The double-stranded RNA-binding domain of Escherichia coli ribonuclease 3 posed a problem of mixed chemistry. At this site, lysine and arginine lay close to acidic side chains, so a binder group that paired with one charge risked repelling its neighbour, while the nonpolar surface was scattered among polar residues.

The target sequence was: DPKTRLQEYLQGRHLPLPTYLVVQVRGEAHDQEFTIHCQVSGLSEPVVGTGSSRRKAEQAAAEQALKKLEL

The starting design, a 93-residue minibinder, was: MTPIEVIEEAAKILKEKKYLSKDELKKFIKAMRLLGGYPGFEYMYEYVKEAESPKEAYVDLANETYQYENVVEDEEIKKALKEVTEAFLEASQ

Modelled complex:
């Protein structure tokens, strides 16, 4: 789980937890797309994730953050 | 119990046994919603439903309580959120 991996990385370095912000929800109840911005210590700009639920979009954003942190 | 007291109780339970029962977790989420002032609390049930393990749910819940802690002005609420955030993080290890 990329959210768990990101949290473990940040805790190991005594850094703040990431901040996840829902910036857009599009579509109808059975076919929604969530867009999430994830702000992380060590990255100057938030990373973006999308998904069919808030949690899935957050997971996608966390995975992008891990990639940018080379983890 | 007030919503703050429920949150503090959840933190105490997590620190003692590293786990919240299903009923304890529902009570905690209800207390968070009753605090009000943070629309992200509506998603807490979805985090629990979608999580594959308690550890994953606790990471998601800690992120939410941490985010509210950073924006809430009431010092008593802020203190309770800080305590439960730390407790969820410890329980997620």
């Amino acid at each position: 789980d990329p959210k768990t991996r990101l949290q473990e990385y940040l805790q190991g370095r005594h850094l703040p937890l990431p901040t996840y912000l829902v910036v857009q929800v599009r579509g109808e109840a059975h076919d929604q797309e969530f867009t999430i911005h994830c702000q992380v210590s060590g990255l100057s700009e938030p990373v973006v994730g999308t998904g069919s639920s808030r949690r899935k979009a957050e997971q996608a954003a966390a995975e992008q953050a891990l990639k940018k942190l080379e983890l | 119990m007030t919503p703050i007291e429920v949150i503090e109780e959840a933190a105490k339970i997590l620190k003692e046994k590293k786990y919240l029962s299903k009923d304890e977790l529902k009570k905690f989420i209800k207390a968070m919603r009753l605090l009000g002032g943070y629309p992200g609390f509506e998603y807490m049930y979805e985090y629990v439903k979608e999580a594959e393990s308690p550890k994953e749910a606790y990471v998601d819940l800690a992120n939410e309580t941490y985010q509210y802690e950073n924006v809430v002005e009431d010092e008593e609420i802020k203190k309770a959120l800080k305590e439960v955030t730390e407790a969820f993080l410890e329980a997620s290890q």

Every structure and outcome here was computed, and none was confirmed by experiment.

At the start, the binder's fourth helix supplied most of the interface. Its Lys55 paired with target Glu8, Glu56 with target Arg55, Asp60 with target Lys3 and Arg55, and Glu64 with target Arg54, while Val59 rested against target Lys3, Thr4 and Gln7. The third and fifth helices and a loop filled out the contact. Each round mutated the incumbent, the best binder so far, and mutations were carried forward only when a variant replaced it.

Round 1, Glu75Pro+Ser92Ala, left the design about as likely to bind, by the model. Position 75 had no lasting target contact with either side chain, and Ser92 had only grazed target Gln7, so there was probably little to lose. Binder Val59 also slipped off target Lys3.

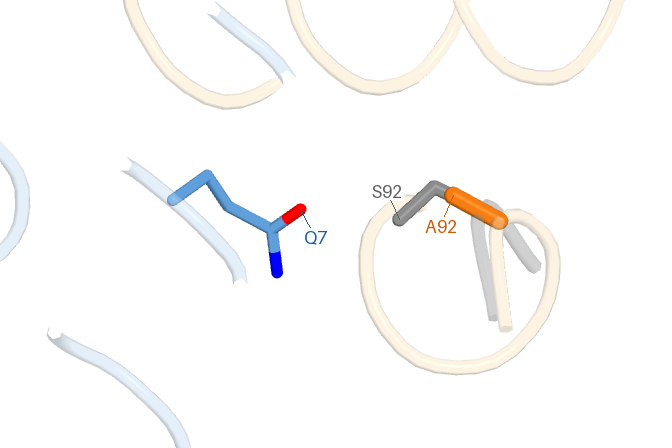
Ser92Ala beside target Gln7, with the old side chain in gray, the new one in orange and the target residue in blue. Only one of the repeated predictions is pictured each time, with dashes for its possible hydrogen bonds; the text counts only contacts that most of the models share.

In round 2, Glu50Trp+Val59His+Asp60Leu+Leu89Thr made predicted binding far less likely. Glu50 had hydrogen-bonded to target Ser53, Asp60 had supplied salt bridges, and Val59 and Leu89 had both leaned on target Gln7. Losing charge pairing and nonpolar packing together was a plausible cause, but the variant could not be placed reliably.

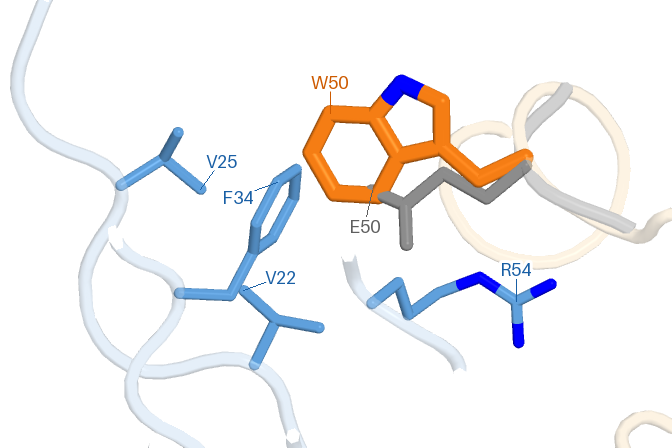
Glu50Trp with target Val22, Val25, Phe34 and Arg54, the old binder overlaid on the new pose.

Round 3 tried Tyr43Trp alone, with no real change in the modelled likelihood of binding. This loop tyrosine had lain against target Phe34 and Arg54. The larger indole kept only the arginine, suggesting some latitude in which aromatic ring sat there.

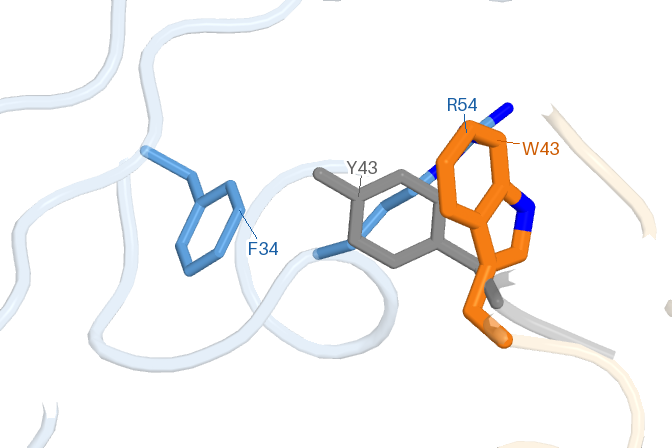
Tyr43Trp with target Phe34 and Arg54.

Phe41Ile, in round 4, was predicted to be neither more nor less likely to bind. Neither loop side chain engaged the target steadily. Binder Tyr43 left target Phe34 and binder Glu50 lost its hydrogen bond to target Ser53, perhaps offset by binder Asp60 moving away from the like charge of target Glu58.

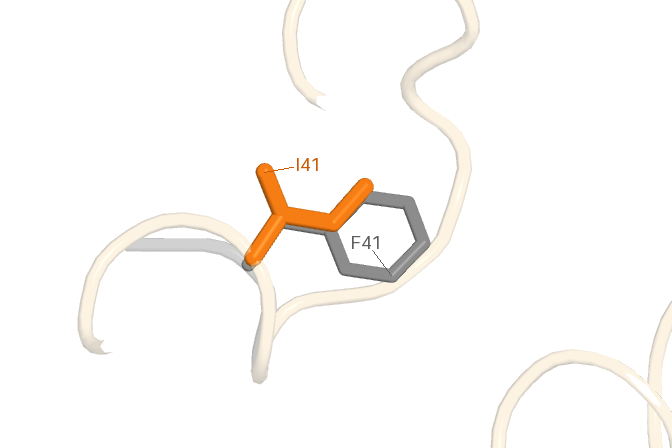
Phe41Ile, with no target residue near enough to draw.

With Tyr47Asp+Gln67Asn in round 5, the computed prospect of binding held level. On the third helix, Tyr47 had hydrogen-bonded to target Arg54 and Glu58; aspartate formed a salt bridge with the first but put a negative charge near the second, possibly an even trade. Asn67 preserved the glutamine's hydrogen bond to the backbone of target Tyr20.

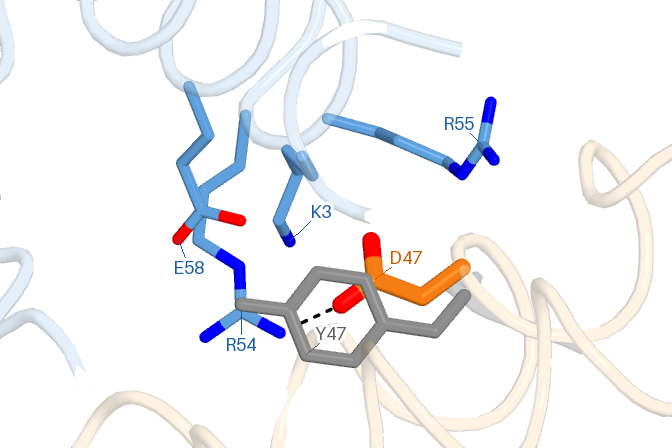
Tyr47Asp among target Lys3, Arg54, Arg55 and Glu58.

Round 6 brought Glu50Ser+Glu56Asn+Asp60Gln+Ala62Ile, and the model made this variant much less likely to bind. The replaced acids had all contacted target Arg55, whereas Ala62 had merely brushed target Leu17. No dependable pose emerged, but neutral side chains cannot form salt bridges, so lost charge complementarity was a reasonable inference.

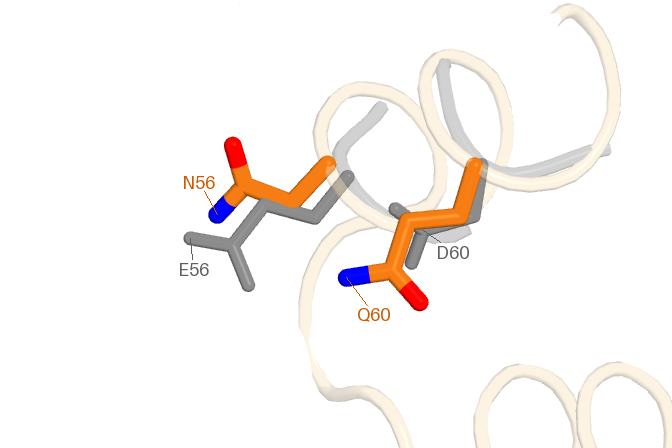
Glu56Asn and Asp60Gln, with the old binder overlaid on the new pose and no target residue in range.

Round 7, Ile4Val+Phe41Ile+Glu69Ala, left predicted binding about as likely as before. None of these positions held a steady target contact. Binder Tyr47 gained packing against target Arg54, but the starting design remained the incumbent.

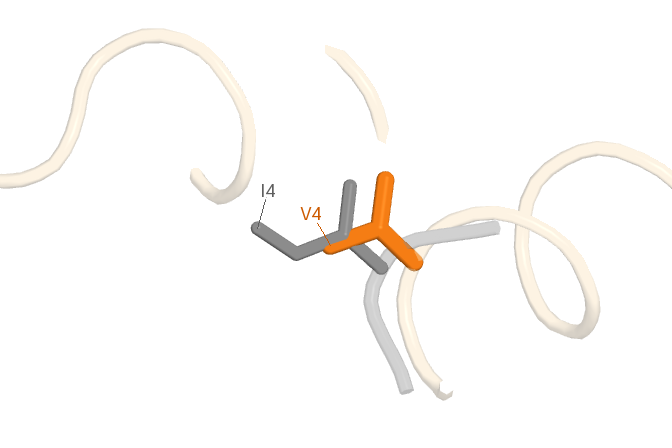
Ile4Val, with no target residue close enough to show.

In round 8, Gly36Ala+Ser92Ala was more likely to bind, by the model, and became the incumbent. Neither alanine engaged the target, so the contacts did not explain the gain. Alanine restricts the backbone more than glycine and may have steadied the loop at position 36, although that mutation was never tested alone.

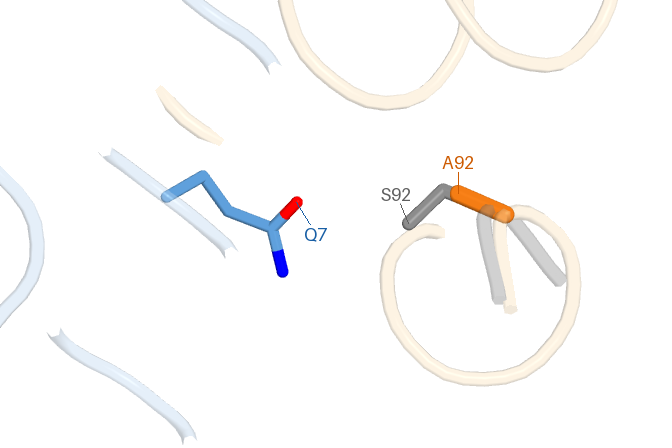
Ser92Ala next to target Gln7.

Thr65Ser+Glu75Pro, in round 9, lowered the modelled likelihood of binding. These positions, on the fourth and fifth helices, made no regular target contact, yet binder Lys55 lost its salt bridge to target Glu8 and binder Leu89 came off target Gln11. A small shift in those helices may have been responsible.

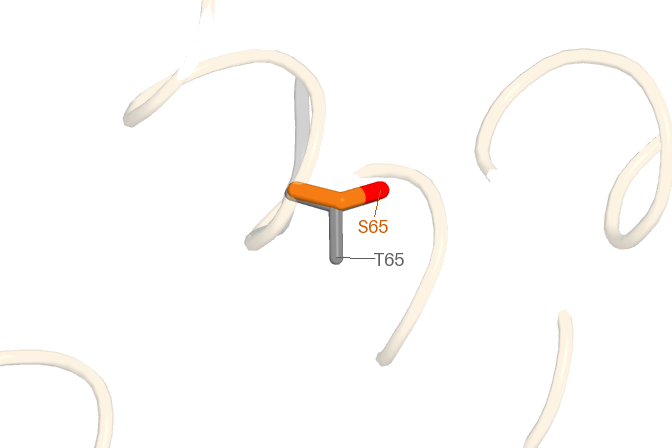
Thr65Ser, with no target residue within drawing distance.

Round 10 combined Ile4Lys+Glu24Leu+Tyr47Asp+Asn63Asp and was computed to be less likely to bind. Tyr47 had contacted target Arg54, Arg55 and Glu58, and Asn63 had rested on target Tyr20; the other positions had no steady partner. The new pose was uncertain, and since Tyr47Asp had been tolerated in round 5, it could not simply take the blame.

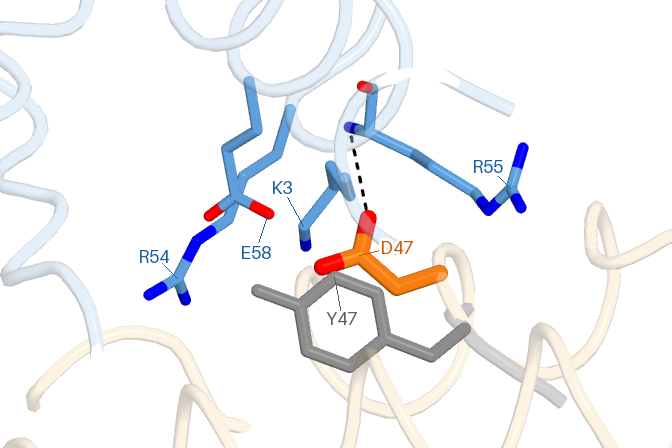
Tyr47Asp with target Lys3, Arg54, Arg55 and Glu58.

Round 11 took Ile4Val by itself, which made predicted binding more likely and was kept. This first-helix residue had no stable target contact before or after, and binder Glu64 actually lost its salt bridge to target Arg54. Trimming a carbon may have adjusted the binder's own packing, though the same mutation had brought no gain in the company of round 7.

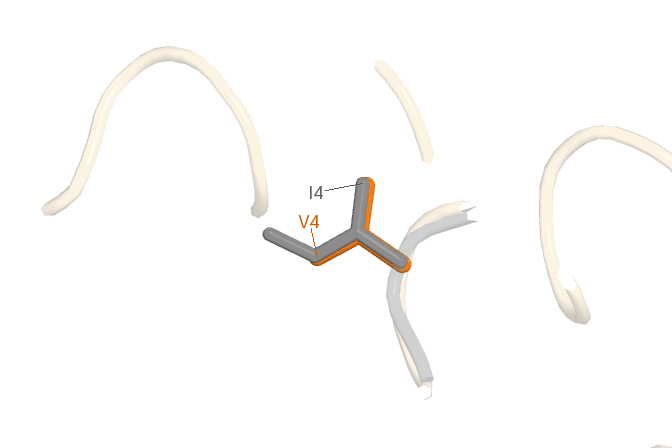
Ile4Val, with no target residue near enough to appear.

After Leu25Ala+Lys49Ser in round 12, the design was less likely to bind, by the model. Neither position, on the second and third helices, met the target steadily. Binder Glu50 let go of target Ser53 and Arg55, and binder Tyr47 stopped packing against target Glu58. New bonds from binder Tyr38 and Glu64 to target Arg54 apparently did not compensate.

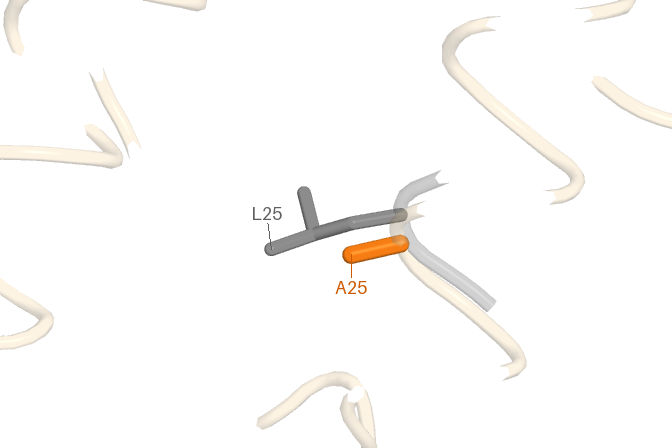
Leu25Ala, with no target residue in range.

Round 13, Phe41Ile+Lys49Ser+Ala57Leu+Val71Ile, made no appreciable difference to the computed chance of binding. All of these lay outside the steady interface. Binder Glu46 gained hydrogen bonds to the backbone of target Arg54 and Arg55, while packing against target Asp1 and Tyr20 was lost, and the changes may have cancelled.

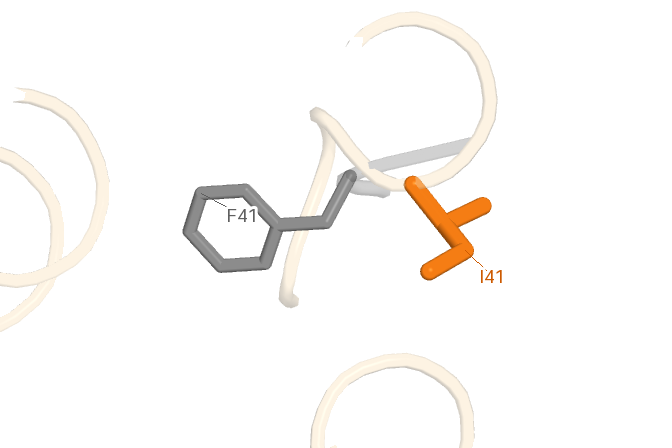
Phe41Ile, with no target residue close enough to show.

In round 14, Gln67Asn+Glu73Lys+Glu75Pro gave a variant the model rated less likely to bind. The shorter amide at position 67 again kept its contacts with target Thr19 and Tyr20, and the other positions had none to lose. Binder Leu89 left target Gln11, as in round 9, a possible contributor that could not be traced to one mutation.

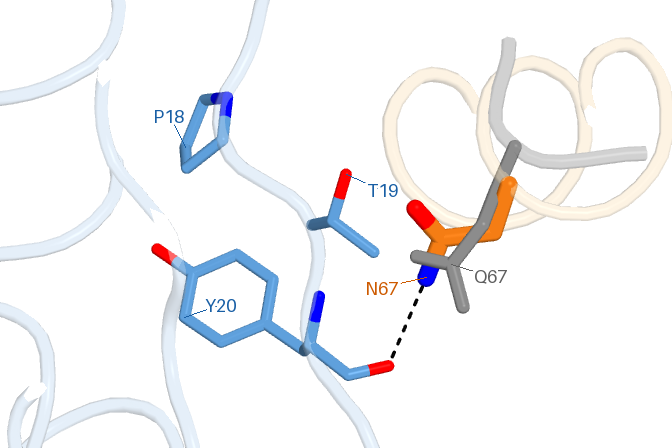
Gln67Asn alongside target Pro18, Thr19 and Tyr20.

Leu25Ala+Ala57Leu+Thr65Ser+Glu75Pro, in round 15, raised the predicted likelihood of binding and became the incumbent. None of the new residues held the target directly, but binder Val59 regained its packing against target Lys3. Each mutation had already appeared in a neutral or losing round, so context seemed to matter; perhaps a larger residue at 57 complemented a smaller one at 25.

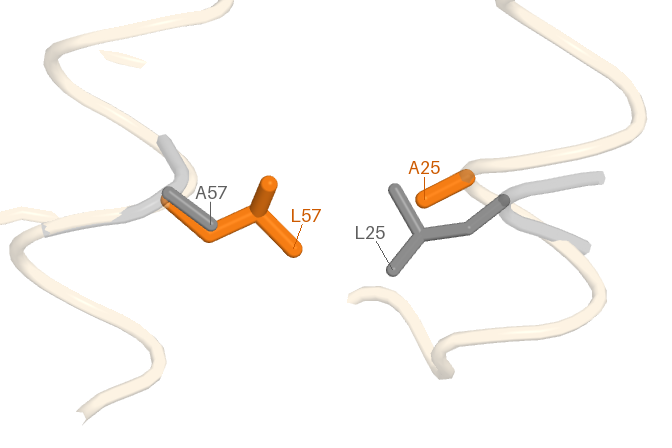
Leu25Ala and Ala57Leu, with no target residue within drawing distance.

Round 16 introduced Lys55Tyr+Asn63Val+Tyr66Ser, and modelled binding became far less likely. Lys55 had packed against target Thr4 and paired with target Glu8; the uncharged tyrosine did neither. Ser66 scarcely reached target Leu17, where the aromatic ring had rested, while Val63 still met target Tyr20. The losses at 55 and 66 were the likelier causes, though they could not be separated.

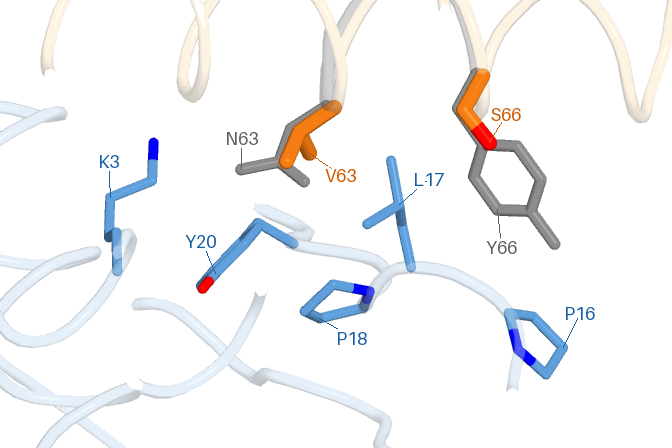
Asn63Val and Tyr66Ser with target Lys3, Pro16, Leu17, Pro18 and Tyr20.

With Glu50Asp+Val59Gln in round 17, the design was much less likely to bind, by the model. Glu50 had lain against target Arg55, and Val59 against target Lys3, Thr4 and Gln7. No trustworthy pose resulted. The shorter acid may have fallen out of reach, or the longer, polar glutamine may have fitted poorly where compact valine had sat.

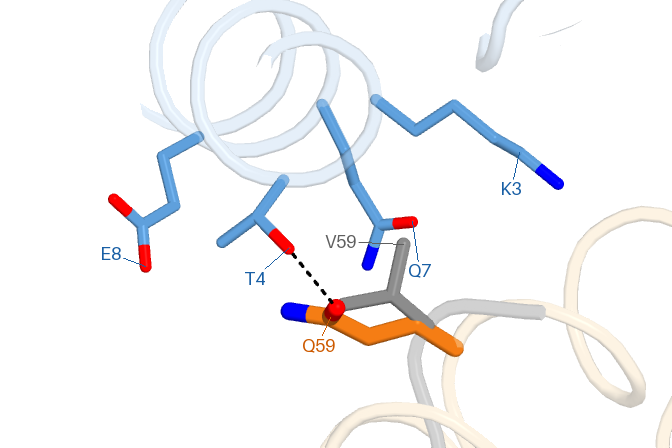
Val59Gln with target Lys3, Thr4, Gln7 and Glu8.

Round 18, Gly37Asp+Phe41Ile+Lys49Ser, was computed to be more likely to bind and replaced the incumbent. Of the new residues only Ile41 even grazed the target, at Arg54. However, the backbone of binder Gly40 now hydrogen-bonded to that arginine, and binder Tyr43 and Glu46 settled against target Phe34 and Ser53, respectively. The loop seemed better seated, but Gly37Asp, the only newcomer, was never isolated.

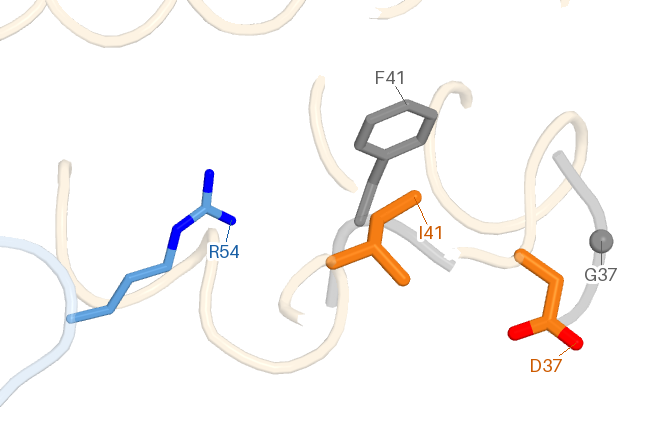
Phe41Ile and Gly37Asp with target Arg54.

In round 19, Ile41Gln+Glu56Lys+Val59Ser+Gln67Met sharply reduced the predicted likelihood of binding. Reversing the charge at 56 removed the salt bridge to target Arg55, and Ser59 exchanged valine's packing for a hydrogen bond to target Gln7. Met67, lacking an amide, packed against target Thr19 and Tyr20 without the backbone hydrogen bond, while Gln41 still only skimmed target Arg54. Binder Lys55 also lost target Thr4 and Glu8, and new contacts from binder Tyr38 and Tyr43 apparently fell short of repaying these losses.

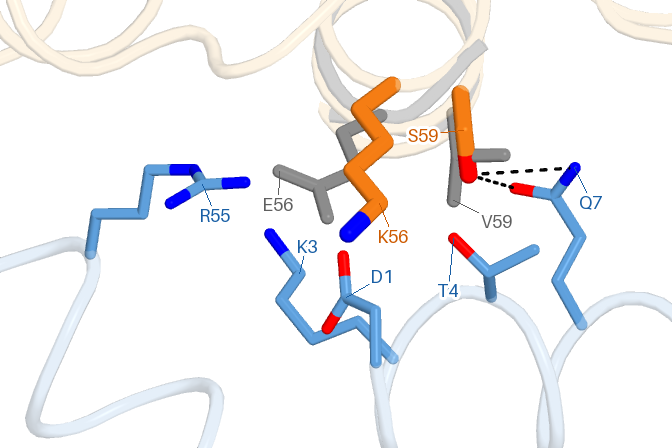
Glu56Lys and Val59Ser with target Asp1, Lys3, Thr4, Gln7 and Arg55.

The best design overall came from round 18 and was far more likely to bind than the start, by the model. It carried Ile4Val+Leu25Ala+Gly36Ala+Gly37Asp+Phe41Ile+Lys49Ser+Ala57Leu+Thr65Ser+Glu75Pro+Ser92Ala.

Its sequence was: MTPVEVIEEAAKILKEKKYLSKDEAKKFIKAMRLLADYPGIEYMYEYVSEAESPKELYVDLANESYQYENVVEDPEIKKALKEVTEAFLEAAQ

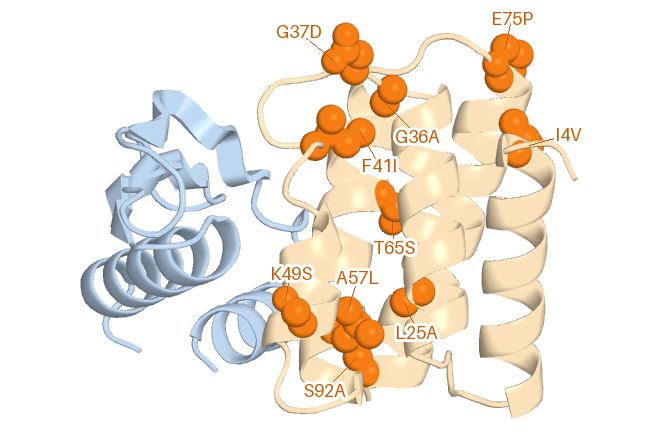
The whole final complex, with the target pale blue, the binder pale orange and side chains that differ from the start as orange spheres.

For this target, the predictions favored a fourth helix with matched charges around a compact nonpolar residue: acids at binder positions 56 and 60 facing target Arg55 and Lys3, lysine at 55 facing target Glu8, and valine at 59. The best design also kept Tyr66 and Leu89 against target Leu17, and an amide at 67 for the backbone of target Tyr20. Around target Ser53, Arg54 and Arg55 it placed glutamates at 46, 50 and 64 and tyrosines at 43 and 47, although tryptophan at 43 and, in one combination, aspartate at 47 were tolerated.

The predictions disfavored combinations that removed or reversed the central charges, put a polar residue at 59, or shrank the side chains covering target Leu17. Every predicted gain came from positions with little or no direct contact, so the favored course was to preserve the contact residues and adjust the helices and loop that held them in place.